The target was the PNT domain of human Friend leukemia integration 1 transcription factor.

Target sequence: PPPPNMTTNERRVIVPADPTLWTQEHVRQWLEWAIKEYSLMEIDTSFFQNMDGKELCKMNKEDFLRATTLYNTEVLLSHLSYLRESS

Starting nanobody, numbered sequentially along the chain: EVQVVESGGGLVQPGGSLRLSCAASGFTSSFSRYFVGWYRQAPGNQHERVAIILFSGISNYPDSVKGRFTISRDNAKNTGYLQMNSLKSEDTAVYYCATLEPGGGLSPRYYWGQGTQVTVSS

Here is the predicted structure of the unmutated complex.
């Protein structure tokens, strides 16, 4: 029997590989994807509303914790870290 | 190739406990750079994530199992665990472990095990 197929919600988000180059729209799309992928609850999306990738990548853990929970913060920072390492 | 093998499933009475193990191998990097997740699927249902543990050990659970299930990891042994307490008949399912590599922000890469059956029945 196959494992659960986590690709059933095909990704529809196309963003530059380097997150420092993301526009505000890319940041919004990336955040929406992450919320769906990890079922992120209790996130203040208005905090990110006019933020581009340069601003996003300057945020530290304490900055994220102003907008959301520890779990959500760790998910988001983990993905940003991978993106920064591979770009 | 990354491989994941679950163990510890079985038959248990309501109110009982089981501990599942998730042995991972074949990484090109470190197990510590993967999230570990436990998922379940009962016949006729969609799969459901029941626990996830991040690099730092931060964990999250859906309301259906919160307070009863505990995920943990031992990075030295490349192993994740799911402690399941106060089991109910509705917990009956095949349980799958996955290691998740956060990818380029487009999708994590999932590496799934074959599953282990948990049956809660009197």
């Amino acid at each position: 029997p196959p494992p659960p197929n986590m690709t059933t919600n095909e990704r529809r988000v196309i963003v530059p590989a380097d997150p420092t180059l993301w526009t505000q729209e890319h940041v919004r799309q990336w955040l929406e994807w992450a919320i769906k992928e990890y079922s992120l609850m209790e996130i203040d999306t208005s905090f990110f509303q006019n933020m581009d990738g340069k601003e996003l990548c300057k945020m530290n853990k304490e900055d994220f914790l102003r907008a959301t929970t520890l779990y959500n913060t760790e998910v988001l920072l983990s993905h940003l870290s991978y993106l920064r390492e591979s770009s | 190739e990354v491989q994941v093998v679950e163990s510890g499933g079985g038959l248990v009475q309501p109110g009982g406990s089981l501990r599942l193990s998730c042995a991972a191998s074949g990484f090109t990097s470190s197990f510590s750079r993967y999230f570990v997740g436990w998922y379940r699927q009962a016949p006729g249902n969609q799969h459901e994530r029941v626990a996830i543990i991040l690099f730092s050990g931060i964990s999250n659970y859906p309301d259906s199992v919160k307070g009863r299930f505990t995920i943990s990891r031992d990075n030295a042994k490349n192993t994740g665990y799911l402690q399941m307490n106060s089991l109910k008949s509705e917990d009956t399912a095949v349980y799958y472990c996955a290691t998740l590599e956060p990818g380029g922000g487009l999708s994590p890469r999932y590496y799934w095990g074959q599953g282990t059956q948990v049956t809660v029945s009197s």

All structures and binding outcomes reported here were predicted by a model, not measured.

## Variant 1

Pro102Trp and Gly104Val, both in the binder's CDR3, were computed to be strongly unfavorable. Pro102 had rested against target His79 and Tyr82, whereas Gly104 had made no consistent contact. The variant could not be placed reliably on the target, so the cause remained unresolved. The starting design stayed as the template.

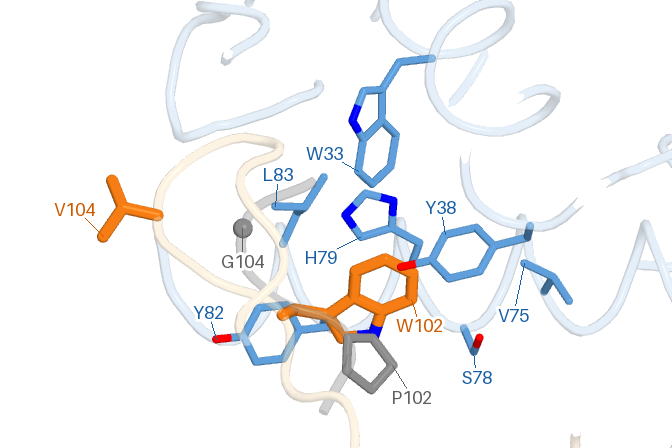
Pro102Trp and Gly104Val near target His79 and Tyr82, with old side chains in gray, new ones in orange and target residues in blue. Each close-up shows one of several predicted models, with close polar atoms joined by dashes; the description keeps to bonds found in a majority of the models.

## Variant 2

Combining Arg33Leu in CDR1 with Pro102Phe and Gly104Leu left predicted affinity about the same. Phe102 added contact with target Ser78 and a backbone hydrogen bond to Tyr82, while Leu104 only grazed the surface. Replacing Arg33 removed a salt bridge to target Glu85, so gains and losses may have cancelled. The template was unchanged.

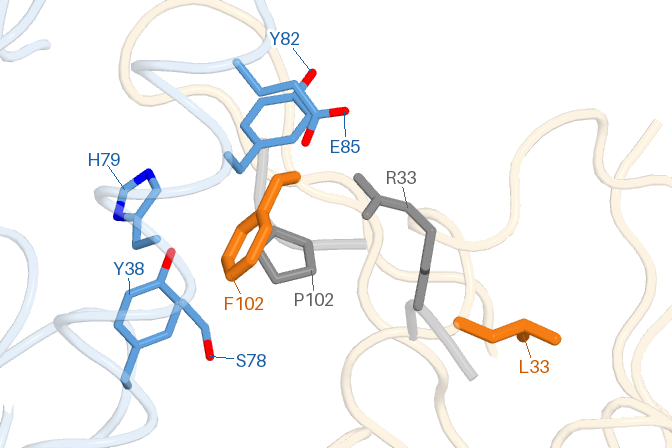
Pro102Phe and Arg33Leu with target Ser78, His79, Tyr82 and Glu85.

## Variant 3

With Pro102Phe alone, the nanobody was slightly more likely to bind, by the model. Phenylalanine kept proline's contacts with target His79 and Tyr82 and also reached Tyr38 and Ser78. Its larger ring probably filled this aromatic patch better, although binder Phe35, Arg49 and Ile52 lost their packing against target Tyr38. This variant became the template.

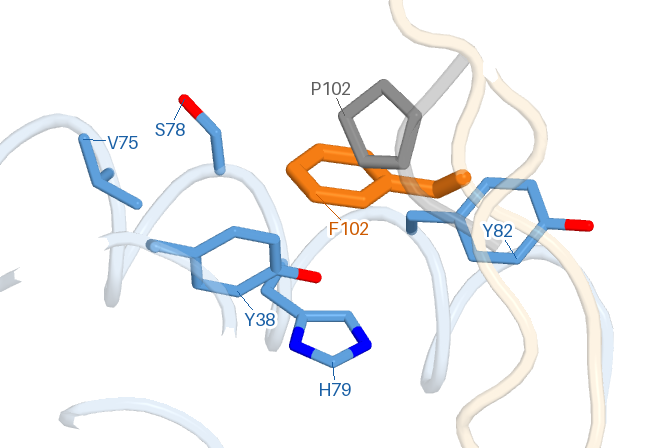
Pro102Phe among target Tyr38, Ser78, His79 and Tyr82.

## Variant 4

Ile52Asp in CDR2, together with Phe102Leu and Gly104Phe, was expected to reduce affinity greatly and was not retained. No reliable complex was obtained. Ile52 had packed against target Tyr71, and burying a charge there may have been costly, but the two CDR3 substitutions could also have been responsible.

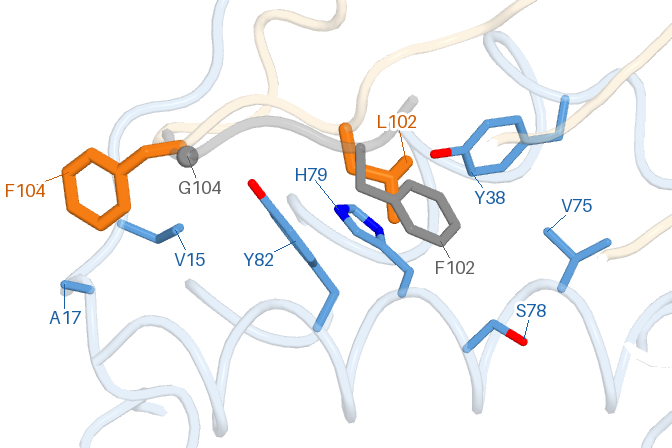
Phe102Leu and Gly104Phe with target Tyr38, His79 and Tyr82.

## Variant 5

Ile58Val in CDR2, with Gly104Pro and Pro108Ser in CDR3, was expected to enhance affinity. Pro108 had lain against target Trp33 and Glu37, whereas the serine hydroxyl could hydrogen-bond to Glu37 and Tyr38. Val58 preserved the contacts with target Leu70, Tyr71 and Glu74.

Pro104 made little contact itself, but nearby Gly103 and Leu106 gained backbone hydrogen bonds to target Tyr82 and Trp33, respectively. Relocating the proline may have shaped the loop to suit the surface, although no substitution was tested alone. All three entered the template.

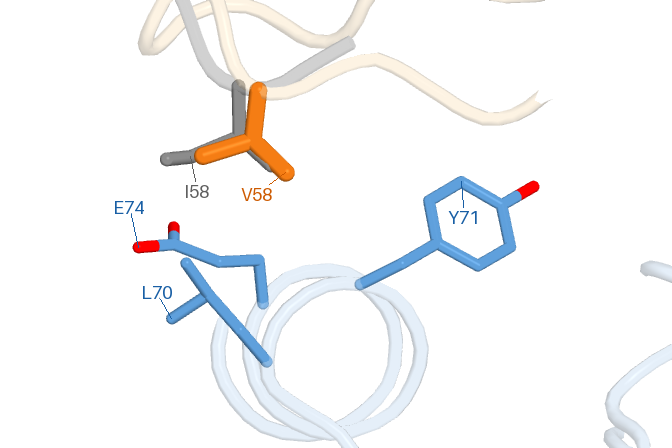
Ile58Val beside target Leu70, Tyr71 and Glu74.

## Variant 6

Ser56Asn and Val58Arg in CDR2, plus Tyr110Phe in CDR3, made binding less likely by the model. Asn56 formed a hydrogen bond and Arg58 a salt bridge with target Glu74, but position 58 lost contact with target Tyr71. Phe110, lacking the hydroxyl, lost the hydrogen bond to the target's Glu37 backbone, along with packing against Met6. These losses apparently outweighed the new polar contacts, and the template was kept.

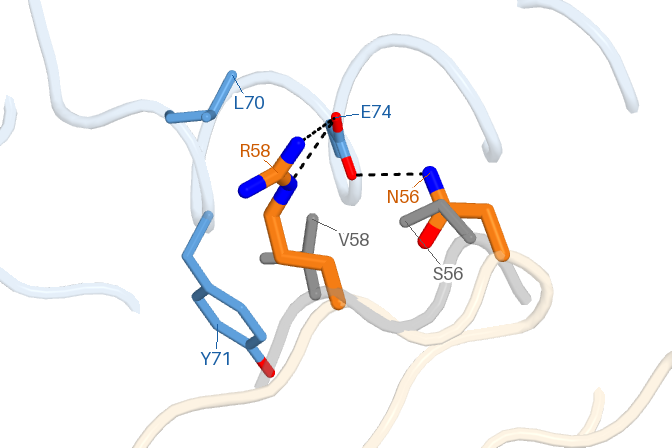
Val58Arg and Ser56Asn with target Leu70, Tyr71 and Glu74.

## Variant 7

The CDR3 substitutions Leu100Phe, Leu106Met and Ser108His were computed to be highly unfavorable and were discarded. Phe100 only brushed target Tyr38, against which leucine had packed, and framework Arg49 lost its hydrogen bonds to target Tyr38 and Tyr71. However, Met106 still occupied the target's hydrophobic patch around Val15, Trp30 and Trp33, and His108 still bonded to target Glu37 and Tyr38. Two bulkier side chains may have crowded the Tyr38 region, but the contacts did not fully explain so large a decline.

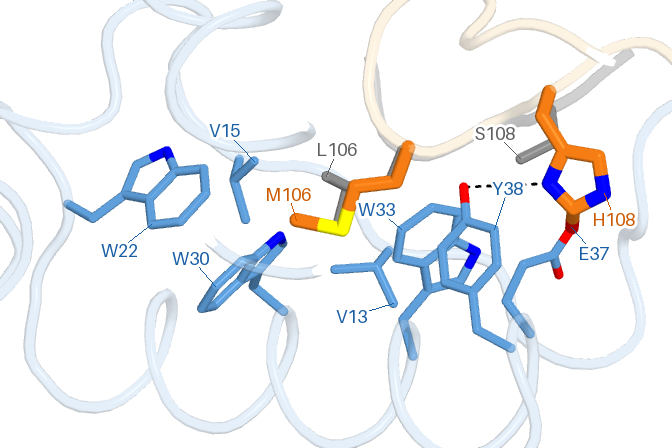
Leu106Met and Ser108His with target Val15, Trp30, Trp33, Glu37 and Tyr38.

## Variant 8

Phe55Thr in CDR2 was computed to be neutral. Phenylalanine had made only marginal contact with target Ser78, and threonine made no consistent contact, suggesting that the ring contributed little in this template. Phe55 was retained.

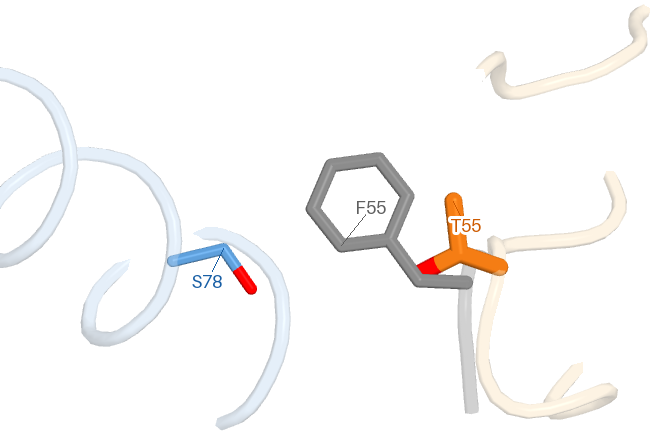
Phe55Thr near target Ser78.

## Variant 9

A reduction in affinity was expected from Leu100Met, Phe102Leu and Leu106Ile. Met100 barely reached target Tyr38, and Leu102 lost both that residue and the backbone hydrogen bond to target Tyr82. Ile106 stayed on its hydrophobic patch but no longer bonded to target Trp33. Hydrophobic character alone thus seemed insufficient to seat CDR3, and none of the three was adopted.

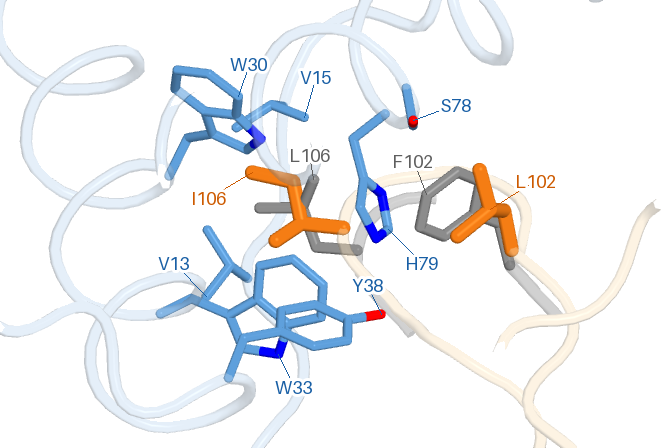
Leu106Ile and Phe102Leu with target Val15, Trp30, Trp33, Tyr38 and His79.

## Variant 10

The CDR2 pair Val58Asn and Asn60Tyr left the nanobody about as likely to bind, by the model. Asn58 gave up contact with target Leu70 and Tyr71 and hydrogen-bonded to Glu74. Tyr60 covered all three of these target residues, where asparagine had touched only Tyr71, and also bonded to Glu74. The ring plausibly replaced the packing lost at position 58. The template did not change.

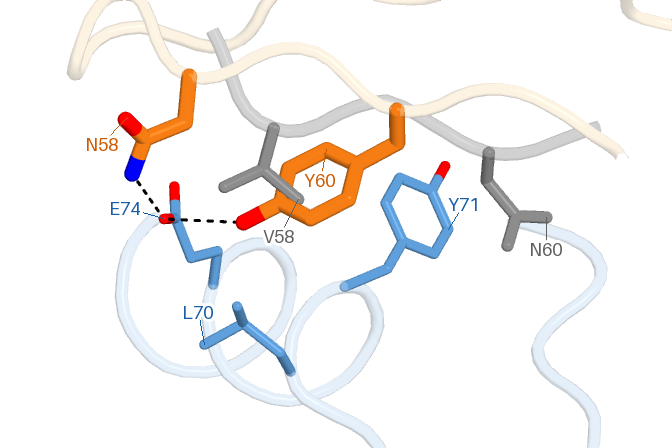
Val58Asn and Asn60Tyr beside target Leu70, Tyr71 and Glu74.

## Variant 11

Val58Tyr with Gly103Ile in CDR3 was expected to reduce affinity sharply, and neither was carried forward. Tyr58 touched the same target residues as valine, but Ile103 lost glycine's backbone hydrogen bond to target Tyr82. A branched residue may have prevented a loop conformation open to glycine, although a cost from the larger Tyr58 could not be excluded.

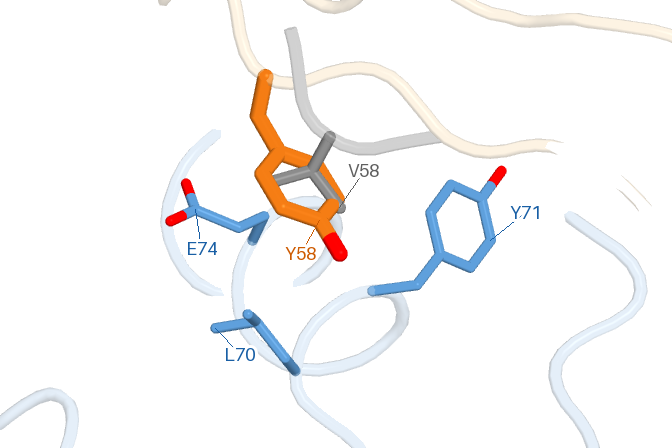
Val58Tyr with target Leu70, Tyr71 and Glu74.

## Variant 12

On its own, Asn60Val was computed to be unfavorable. Both side chains packed against target Tyr71, but with valine, binder Arg49 lost its hydrogen bonds to that tyrosine and to the target's Tyr38 backbone. A polar residue at position 60 may therefore have helped to orient Arg49. Asn60 remained in the template.

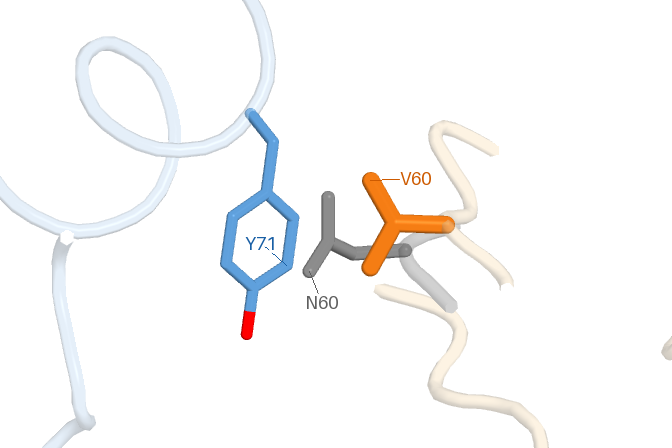
Asn60Val next to target Tyr71.

## Variant 13

Ser59Thr in CDR2 and Leu100Ile in CDR3 made the nanobody more likely to bind, by the model. Thr59 lightly touched target Tyr71, where serine had made no consistent contact, and Ile100 kept leucine's packing against target Tyr38. Binder Phe35 and Ile52 also regained contact with Tyr38. The two β-branched residues may have tightened the surrounding packing, though their contributions were not separated. Both joined the template.

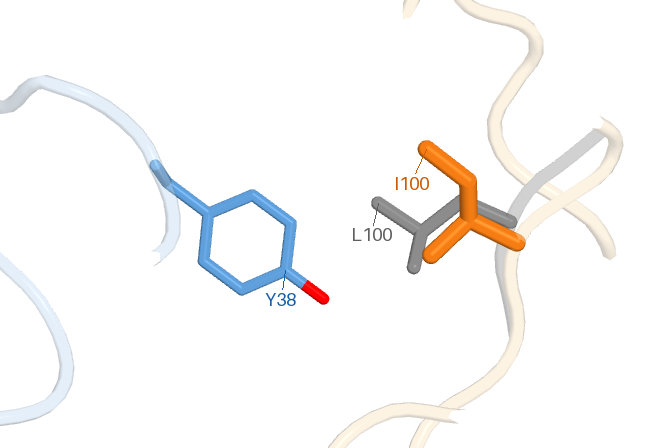
Leu100Ile beside target Tyr38.

## Variant 14

No appreciable change in affinity was expected from Ser56Arg. A salt bridge to target Glu74 replaced serine's hydrogen bond to the same residue. The cost of desolvating and ordering a long, charged side chain may have offset the attraction. The template kept Ser56.

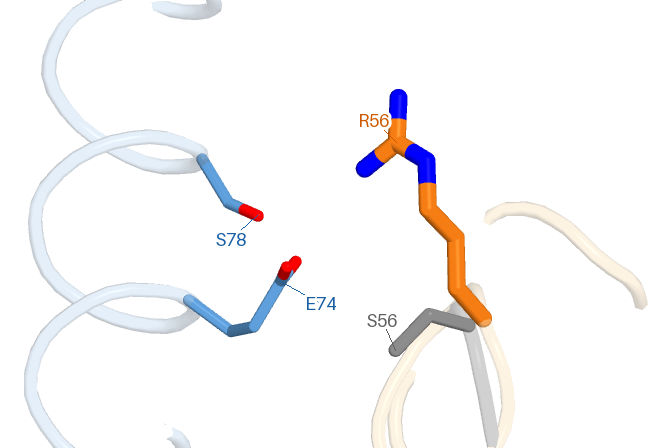
Ser56Arg with target Glu74 and Ser78.

## Variant 15

Together, Val58Leu, Phe102Val and Tyr110Gln were computed to be strongly unfavorable. Leu58 retained valine's contacts, but the short Val102 no longer reached target Tyr38 or Ser78. Gln110 lost tyrosine's packing and hydrogen bond with target Glu37 and instead formed a backbone-to-backbone bond with target Met6. The binder shifted on the target, possibly because two aromatic supports were removed at once. The variant was not adopted.

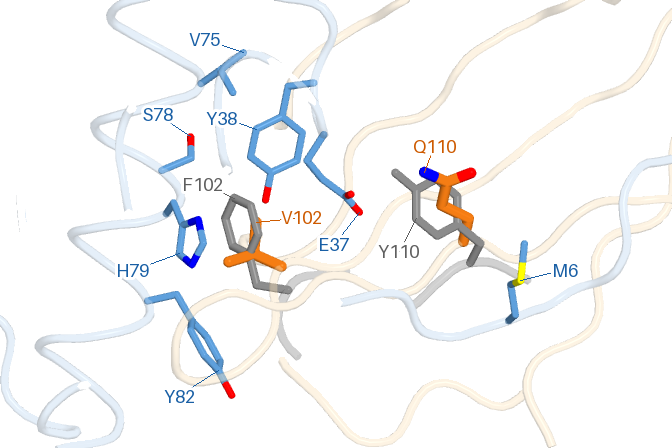
Phe102Val and Tyr110Gln with target Met6, Glu37, Tyr38, Ser78 and Tyr82.

## Final design and target preferences

Variant 13 was the best design, carrying Ile58Val, Ser59Thr, Leu100Ile, Pro102Phe, Gly104Pro and Pro108Ser. By the model, it was far more likely to bind than the starting nanobody, and its interface was predicted with confidence.

Final sequence: EVQVVESGGGLVQPGGSLRLSCAASGFTSSFSRYFVGWYRQAPGNQHERVAIILFSGVTNYPDSVKGRFTISRDNAKNTGYLQMNSLKSEDTAVYYCATIEFGPGLSSRYYWGQGTQVTVSS

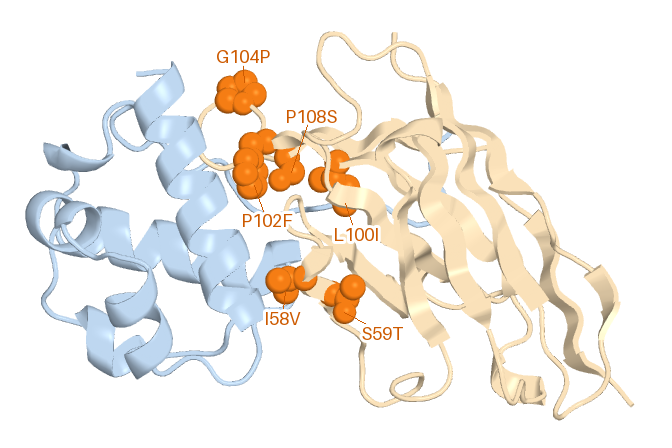
The final complex, with the target in pale blue, the binder in pale orange and side chains that differ from the start as orange spheres.

In the binder's CDR3, the predictions favored phenylalanine at 102, spanning target Tyr38, Ser78, His79 and Tyr82. Its slight benefit was the only gain traced to a single substitution. The preferred loop also placed Ile100 against target Tyr38 and Leu106 on target Val15, Trp22, Trp30 and Trp33. It combined Gly103 and Pro104 with hydroxyl-bearing Ser108 and Tyr110, which bonded to target Tyr38 and Glu37.

In CDR2, the predictions favored aliphatic residues at 52, 54 and 58 around target Tyr71, alongside Thr59 and a polar residue at 60 compatible with the hydrogen bonds of framework Arg49. Framework His47, Tyr96 and Trp112 covered the target's N-terminal segment but were never varied. Binder positions 55 and 56 each tolerated a single substitution without gain, and added salt bridges to target Glu74 brought no predicted net benefit.

The predictions argued against valine at binder position 60. On the weaker evidence of combined substitutions, they also disfavored a charge at 52, tryptophan or smaller aliphatic residues at 102, bulky residues at 103, aromatic rings at 100 and 108, and replacement of Leu106 or Tyr110.